A binder at this site on holo-[acyl-carrier-protein] synthase from Bacteroidota had to cover aromatic and aliphatic side chains spread over helices and a loop, while accommodating acidic and basic groups close by. Burying nonpolar surface is generally favorable, but stripping water from a charge is costly unless a partner takes its place.

Target sequence: MNIYGIGTDLVDIKRFDKKLANPQFVDLIFTIKEIDYCLSRKNSAESFAARFAAKEAYMKALGSGWTKEANFKEIEIIKDNQGKPFIQLHGESKVHFEKSHLKEIFVSLSHTTASASAFVIITK

Starting minibinder, 75 residues: MSEEEFQEVLKAMQESLKKLIEANKGKSDDEKFKIFREWVLDYITYLDSNGIVNVDDYRELFYEIWDKYIELVNQ

Predicted starting complex, target first:
């Protein structure tokens, strides 16, 4: 197994929450599944912030920022049956990942009351 | 990037956004948002492709441009 890239990100929950008040901002970044999941949680801002951090950590691991090949809505954070997070790619972001001959994406989420963080590894 | 370089990029991006919104003044809020969404992705992709911004600069640039967009459409 070879590591292609590593990314971490830290998001201020209070600052991010101010932007979540606008549904268009939320729609720009999050899929419907992510929105439904986050709104189901007691602390929705925390759940949104963690997913935003994960998307940015993925971009860092890839070596880019927000582009057509690493687009917020195309980097979807999903939970498995045991609540373990993973990243599912869609659209042009998926095509780019496959064309780059990358293999796996690993993600871990964490938070305090003030900050949400994510760590991403991409293998090749 | 330096704070000076960041402010130069932000200023140019804000000027471009102002022109975009003025050109679309007669459109609905939903139409303006769809136009903004495509423009911001194209602009940031351009900045990345030309090496003007790096991975560490995108969040603050995005936050500032979003706030500017909201300011402009609420005028």
């Amino acid at each position: 197994m070879n590591i292609y890239g590593i990314g971490t990100d830290l998001v201020d929950i209070k600052r991010f929450d101010k932007k979540l008040a606008n549904p268009q901002f939320v729609d720009l970044i999050f899929t419907i599944k992510e929105i439904d999941y986050c709104l189901s949680r007691k602390n929705s801002a925390e759940s949104f912030a963690a997913r935003f951090a994960a998307k940015e950590a993925y971009m860092k691991a890839l070596g880019s920022g927000w582009t057509k090949e690493a687009n917020f809505k195309e980097i979807e954070i999903i939970k498995d049956n045991q609540g373990k997070p993973f990243i599912q790619l869609h659209g042009e972001s998926k095509v780019h990942f496959e064309k780059s001959h990358l293999k796996e994406i690993f993600v871990s989420l964490s938070h305090t009351t003030a900050s949400a963080s994510a760590f991403v590894i991409i293998t090749k | 990037m330096s704070e000076e370089e960041f402010q130069e990029v932000l200023k140019a991006m804000q000027e471009s956004l102002k022109k975009l919104i003025e050109a679309n003044k007669g459109k609905s809020d939903d139409e303006k948002f769809k136009i903004f969404r495509e423009w911001v992705l194209d602009y940031i992709t351009y900045l990345d492709s030309n090496g003007i911004v790096n991975v560490d600069d995108y969040r603050e640039l995005f936050y500032e441009i979003w706030d500017k967009y909201i300011e402009l459409v609420n005028q």

All structures and effects on binding described here came from computational prediction, and none was measured in a laboratory. The binder met the target with its second and third helices. Each mutant was made from the template, meaning the best design up to that point, and every mutation was in the binder.

## Mutant 1: Y63->Q

Y63, on helix 3, lay against target R15, K19 and F52. With glutamine there, the design was expected to be a far weaker binder and was set aside. No reliable pose emerged, but glutamine probably lacked the broad surface that a ring offers to a phenylalanine and the stems of basic side chains.

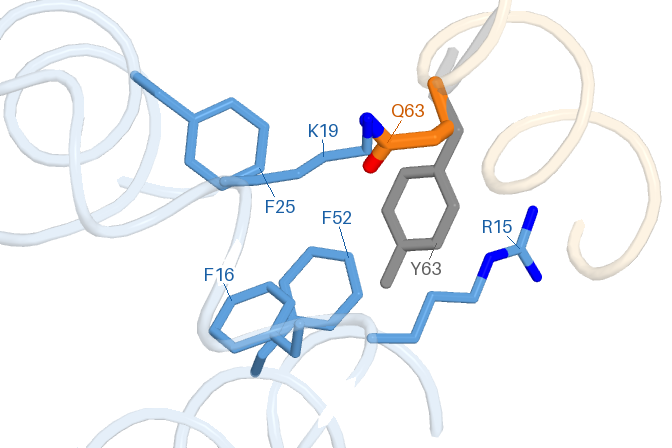
Y63->Q overlaid on the template's pose, with the old side chain gray, the new one orange, and target R15, F16, K19, F25 and F52 blue. The close-ups each come from a single predicted structure, whose polar contacts are dashed; the text goes by what most predictions agree on, which may be fewer bonds.

## Mutant 2: F62->L

F62, on helix 3, sat among target F25, L28, I29 and W66. Leucine came out ahead in the prediction, and this mutant became the template. L62 kept target F25 and W66 and traded the other two for F52 and F72, suggesting that a smaller, branched side chain fitted this hydrophobic cluster better.

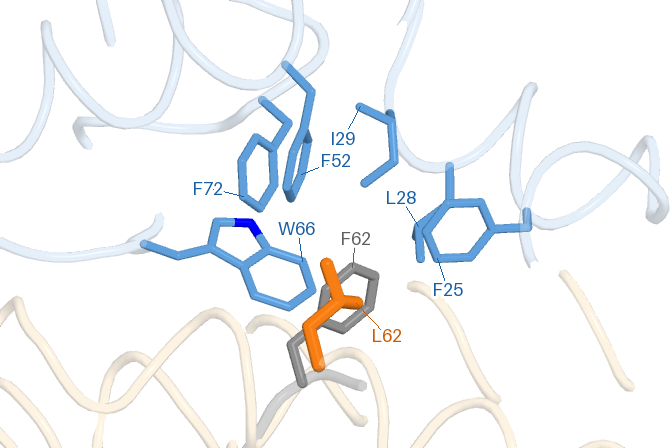
F62->L among target F25, L28, I29, F52, W66 and F72.

## Mutant 3: D42->S/E60->D

D42 on helix 2 formed a salt bridge with target K68, and E60 on helix 3 formed one with target R15. The double mutant ranked far lower and could not be placed with confidence. Removing one acid and shortening the other may have disturbed both pairings, though their effects could not be separated.

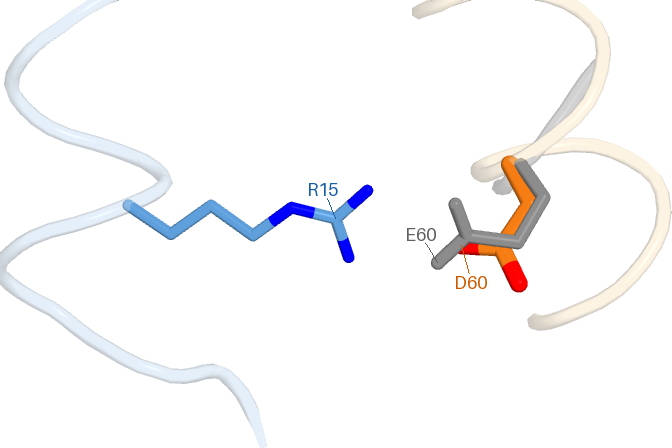
E60->D overlaid on the template's pose beside target R15.

## Mutant 4: D48->T/S49->K

On helix 2, D48 touched target T67, while S49 had no consistent partner. Together the mutations were expected to help, and both were carried forward. T48 stayed against target T67 and hydrogen-bonded to the backbone of target W66, and K49 paired with target E69, although binder V55 lost target S64. A better polar match to the loop was the likely reason, with neither mutation tested alone.

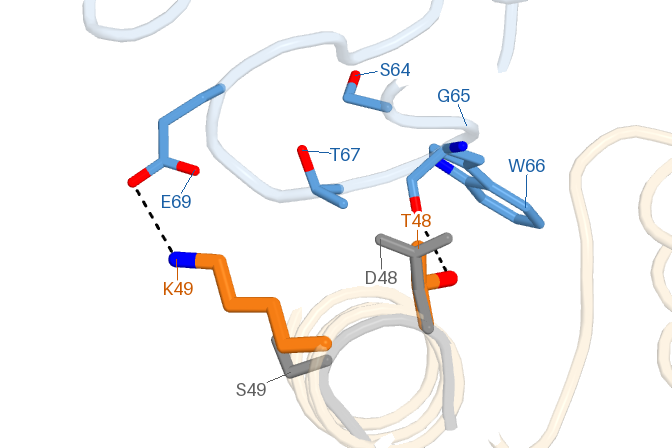
D48->T/S49->K along target S64, G65, W66, T67 and E69.

## Mutant 5: D30->T

D30, on helix 2, only grazed target Q24. Threonine ranked about level and was not kept. It made no lasting contact, and although binder T48 picked up target G65, position 30 seemed too peripheral to matter much.

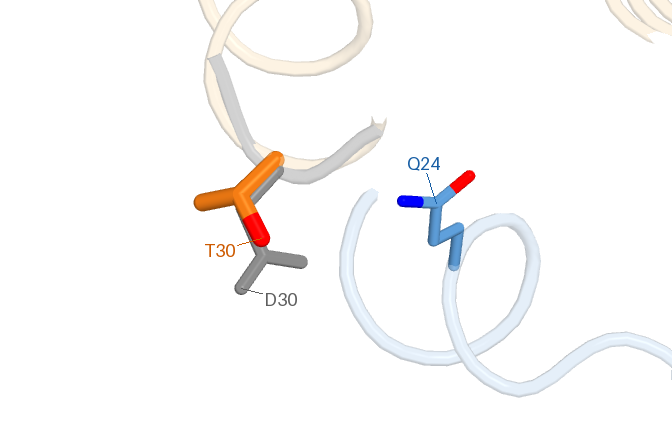
D30->T near target Q24.

## Mutant 6: T48->A

T48, on helix 2, touched target T67 and bonded to the backbone of target W66. Alanine left the prediction essentially unchanged, so threonine stayed. A48 merely brushed target S64, W66 and T67, while binder V55 gained target G63 and binder R59 lost target V11. The hydrogen bond appeared dispensable, so the earlier gain may have come from adding K49 or removing the aspartate.

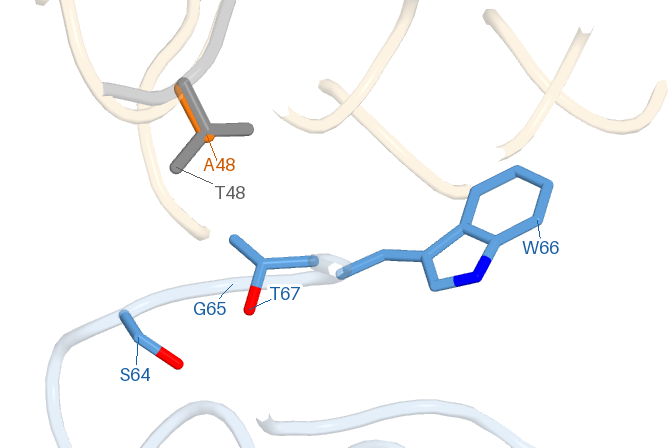
T48->A beside target S64, G65, W66 and T67.

## Mutant 7: L41->R

L41, on helix 2, rested on target W66, K68 and N71. Arginine came out behind in the prediction. It retained only target W66, and binder T45 and T48 also lost loop contacts, despite a new hydrogen bond from binder Y58 to target E56. A long, charged side chain probably unsettled the helix's fit against the loop.

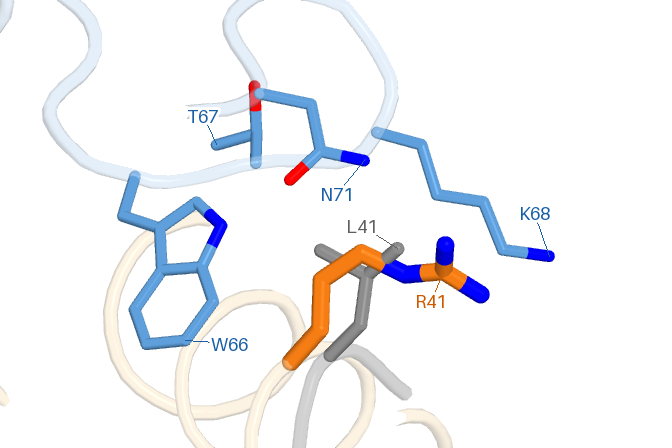
L41->R facing target W66, T67, K68 and N71.

## Mutant 8: Y58->A

Y58, on helix 3, leaned on target G65 and W66. The alanine mutant was expected to be a stronger binder and became the template. A58 still touched target W66, binder T48 gained packing against target G65 and W66, and binder K49 reached target T67. Removing the ring may have let helix 2 settle onto the loop, outweighing contacts lost by binder F33 with target D27 and by binder R59 with target L10 and V11.

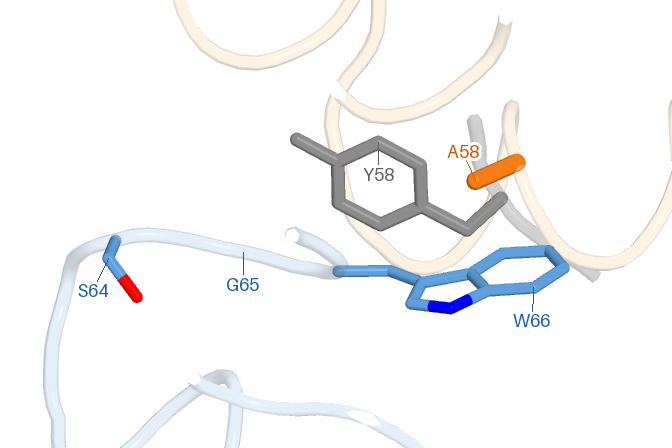
Y58->A next to target S64, G65 and W66.

## Mutant 9: R37->S

R37, on helix 2, made a salt bridge with target D27 and lay against target L28, near the like charge of target K73. Serine was expected to hurt badly, and the mutant had no dependable pose. The ion pair and packing were apparently worth more than any relief from repulsion.

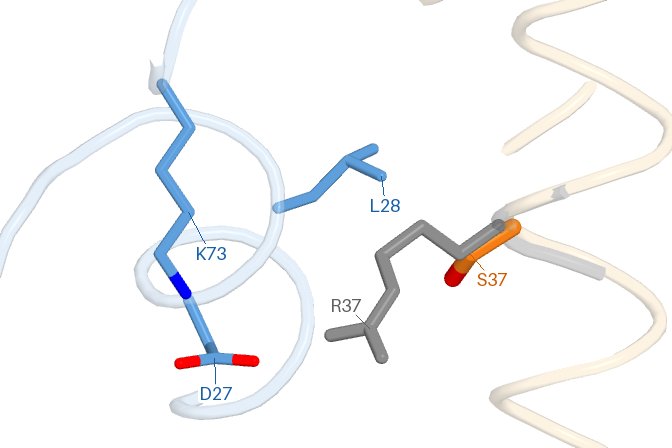
R37->S overlaid on the template's pose near target D27, L28 and K73.

## Mutant 10: F33->I

F33, on helix 2, covered target Q24 and L28. Isoleucine ranked about the same, and the template stood. I33 reached only target Q24, so the contact with target L28 from here seemed to contribute little.

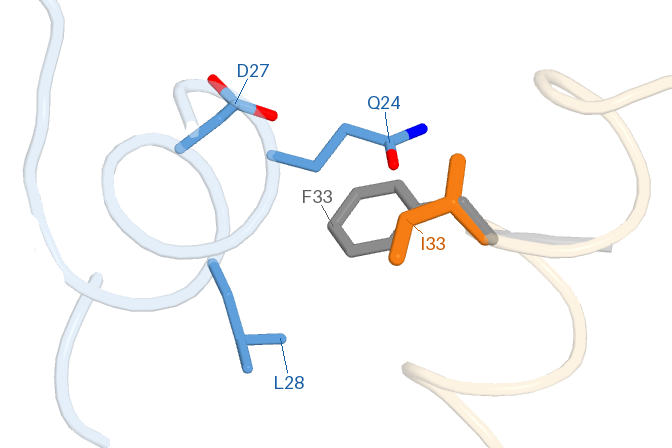
F33->I beside target Q24, D27 and L28.

## Mutant 11: D42->N

D42, on helix 2, was paired with target K68. The prediction was indifferent to asparagine, which was not adopted. N42 hydrogen-bonded to the same lysine, suggesting that a neutral polar partner was enough.

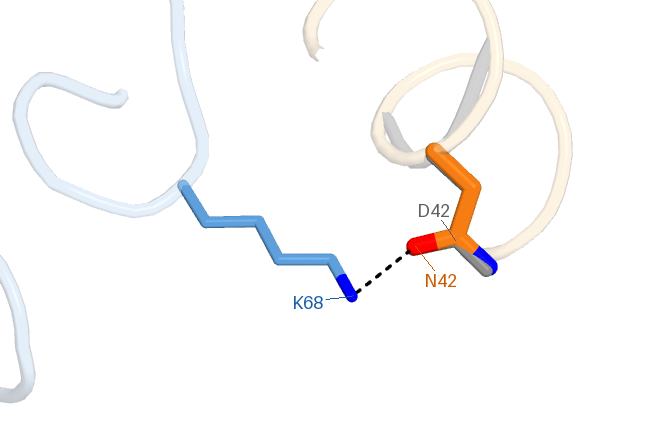
D42->N with target K68.

## Mutant 12: E60->K

E60, on helix 3, held a salt bridge to target R15. Reversing its charge put the mutant far behind in the prediction. The new lysine found no stable partner, probably because a positive group was unwelcome beside that arginine.

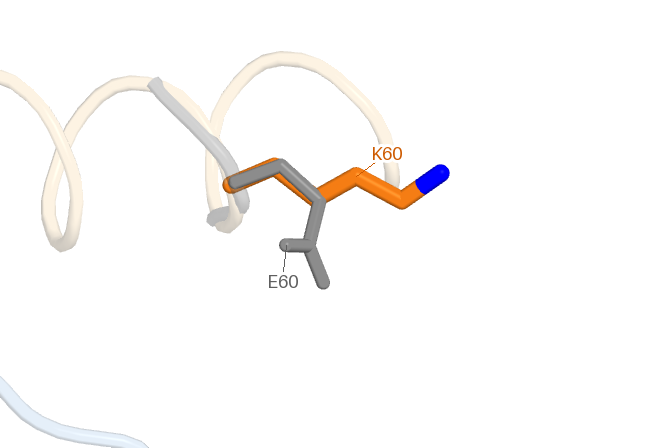
E60->K with the template overlaid on the mutant's pose and no target residue near enough to draw.

## Mutant 13: D56->V

D56, on helix 3, paired with target K60 but also sat near the acidic target D9. Valine was expected neither to help nor to hurt and was not kept. It scarcely reached the lysine, while binder R59 regained its backbone hydrogen bond to target L10 and binder L62 lost target F52. Losing an attraction and a repulsion together may have evened out.

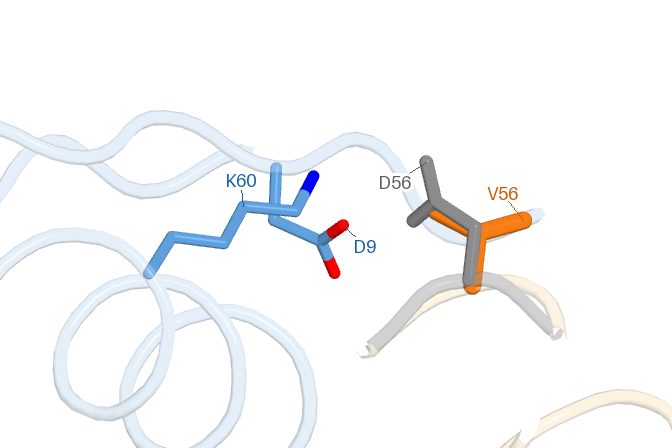
D56->V near target D9 and K60.

## Mutant 14: D67->Q

D67, on helix 3, formed an ion pair with target K19. The glutamine mutant ranked far lower. Its placement was uncertain, but the lysine plausibly needed a charged partner, or one of aspartate's length.

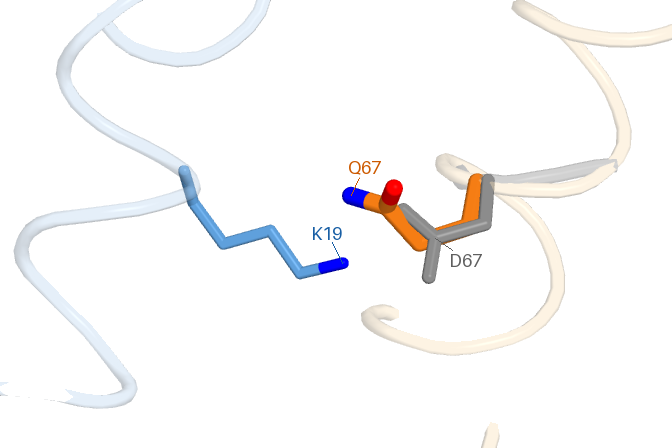
D67->Q overlaid on the template's pose beside target K19.

## Mutant 15: T45->K

T45, on helix 2, nestled against target T67 and K68 and hydrogen-bonded to the latter's backbone. With lysine, the design was expected to be a much weaker binder. K45 touched target W66, T67 and K68 without that bond, binder L41 lost target K68 and N71, and binder D42 lost its salt bridge. The added length and charge likely displaced target K68.

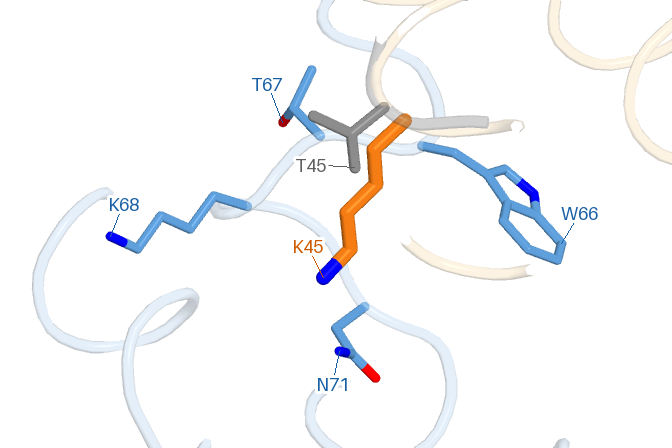
T45->K against target W66, T67, K68 and N71.

## Mutant 16: T45->N/E60->W

T45 on helix 2 bonded to the backbone of target K68, and E60 on helix 3 paired with target R15. This mutant came out roughly even in the prediction, leaving the template in place. N45 preserved threonine's contacts, W60 lay against target R15, and binder R59 recovered its bond to target L10. Tryptophan packing on arginine may have substituted for the salt bridge, although one mutation could have masked the other.

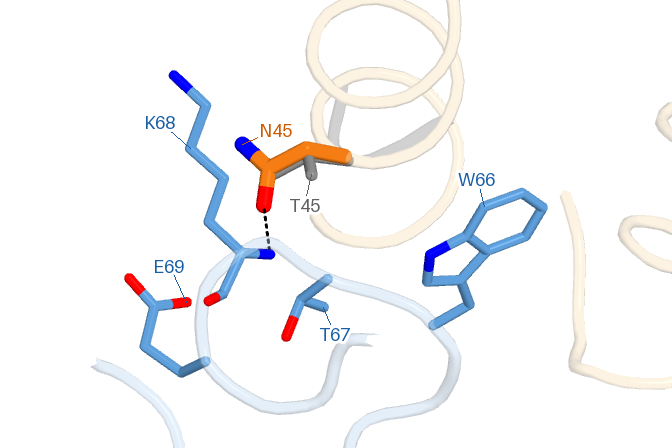
T45->N beside target W66, T67, K68 and E69.

## Mutant 17: A58->L/Y63->L

On helix 3, A58 touched target W66, while Y63 contacted target R15, F16, K19 and F52. The pair of leucines was expected to hurt severely and gave no trustworthy pose. Losing the ring at 63 was a plausible cause, as in mutant 1, but renewed bulk at 58 could have contributed.

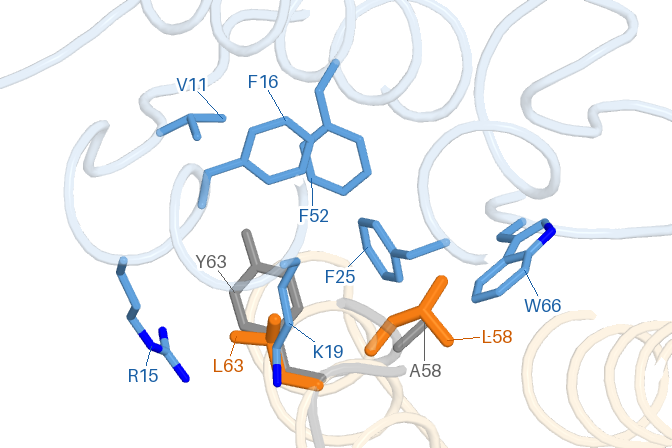
A58->L/Y63->L overlaid on the template's pose, with target residues including R15, F16, K19, F52 and W66.

## Mutant 18: R37->S/T48->P

On helix 2, R37 paired with target D27, and T48 lay along target G65, W66 and T67. The mutant ranked far lower, with no convincing placement. R37->S had done similar harm alone, so any further cost of proline, which tends to disrupt helices, remained unknown.

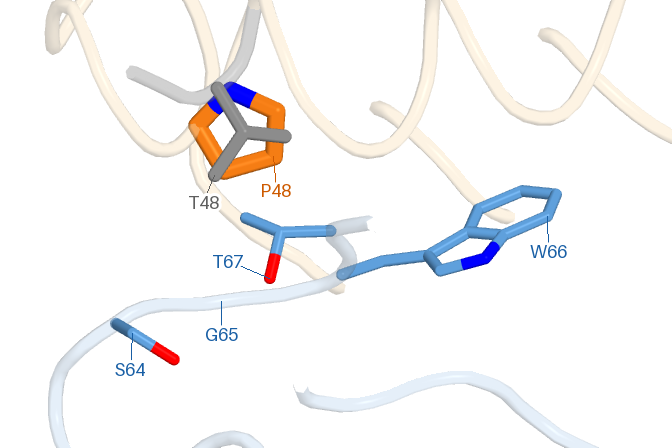
T48->P overlaid on the template's pose near target S64, G65, W66 and T67.

## The best design and the target's preferences

Mutant 8 was the best overall. It carried D48->T/S49->K/Y58->A/F62->L and was expected to be a far stronger binder than the start, with a confidently predicted interface.

Final sequence: MSEEEFQEVLKAMQESLKKLIEANKGKSDDEKFKIFREWVLDYITYLTKNGIVNVDDARELLYEIWDKYIELVNQ

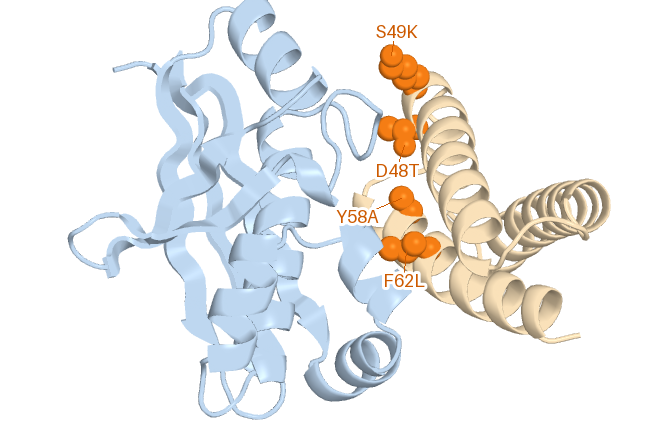
The final complex, with the target pale blue, the binder pale orange and the side chains that differ from the start as orange spheres.

The predictions favored a nonpolar center, with binder leucines at 41 and 62 against target W66, tyrosine at 63 against target F16 and F52, and a small residue at 58. Binder I44, V55 and W66 added packing, and binder R59 paired with target D9 and E56, but these were never varied.

Around that center, they favored R37 opposite target D27, D67 opposite target K19, and glutamate, or possibly tryptophan, at 60 opposite target R15. Along the target loop, they preferred compact hydrogen-bonding residues at binder positions 42 and 45, and threonine or alanine at 48 together with K49 facing target E69. Binder positions 30, 33 and 56 each tolerated the one substitution tried.

The predictions argued against long, positive side chains at binder positions 41, 45 and 60, and against giving up the ring at 63 or the salt bridges at 37 and 67.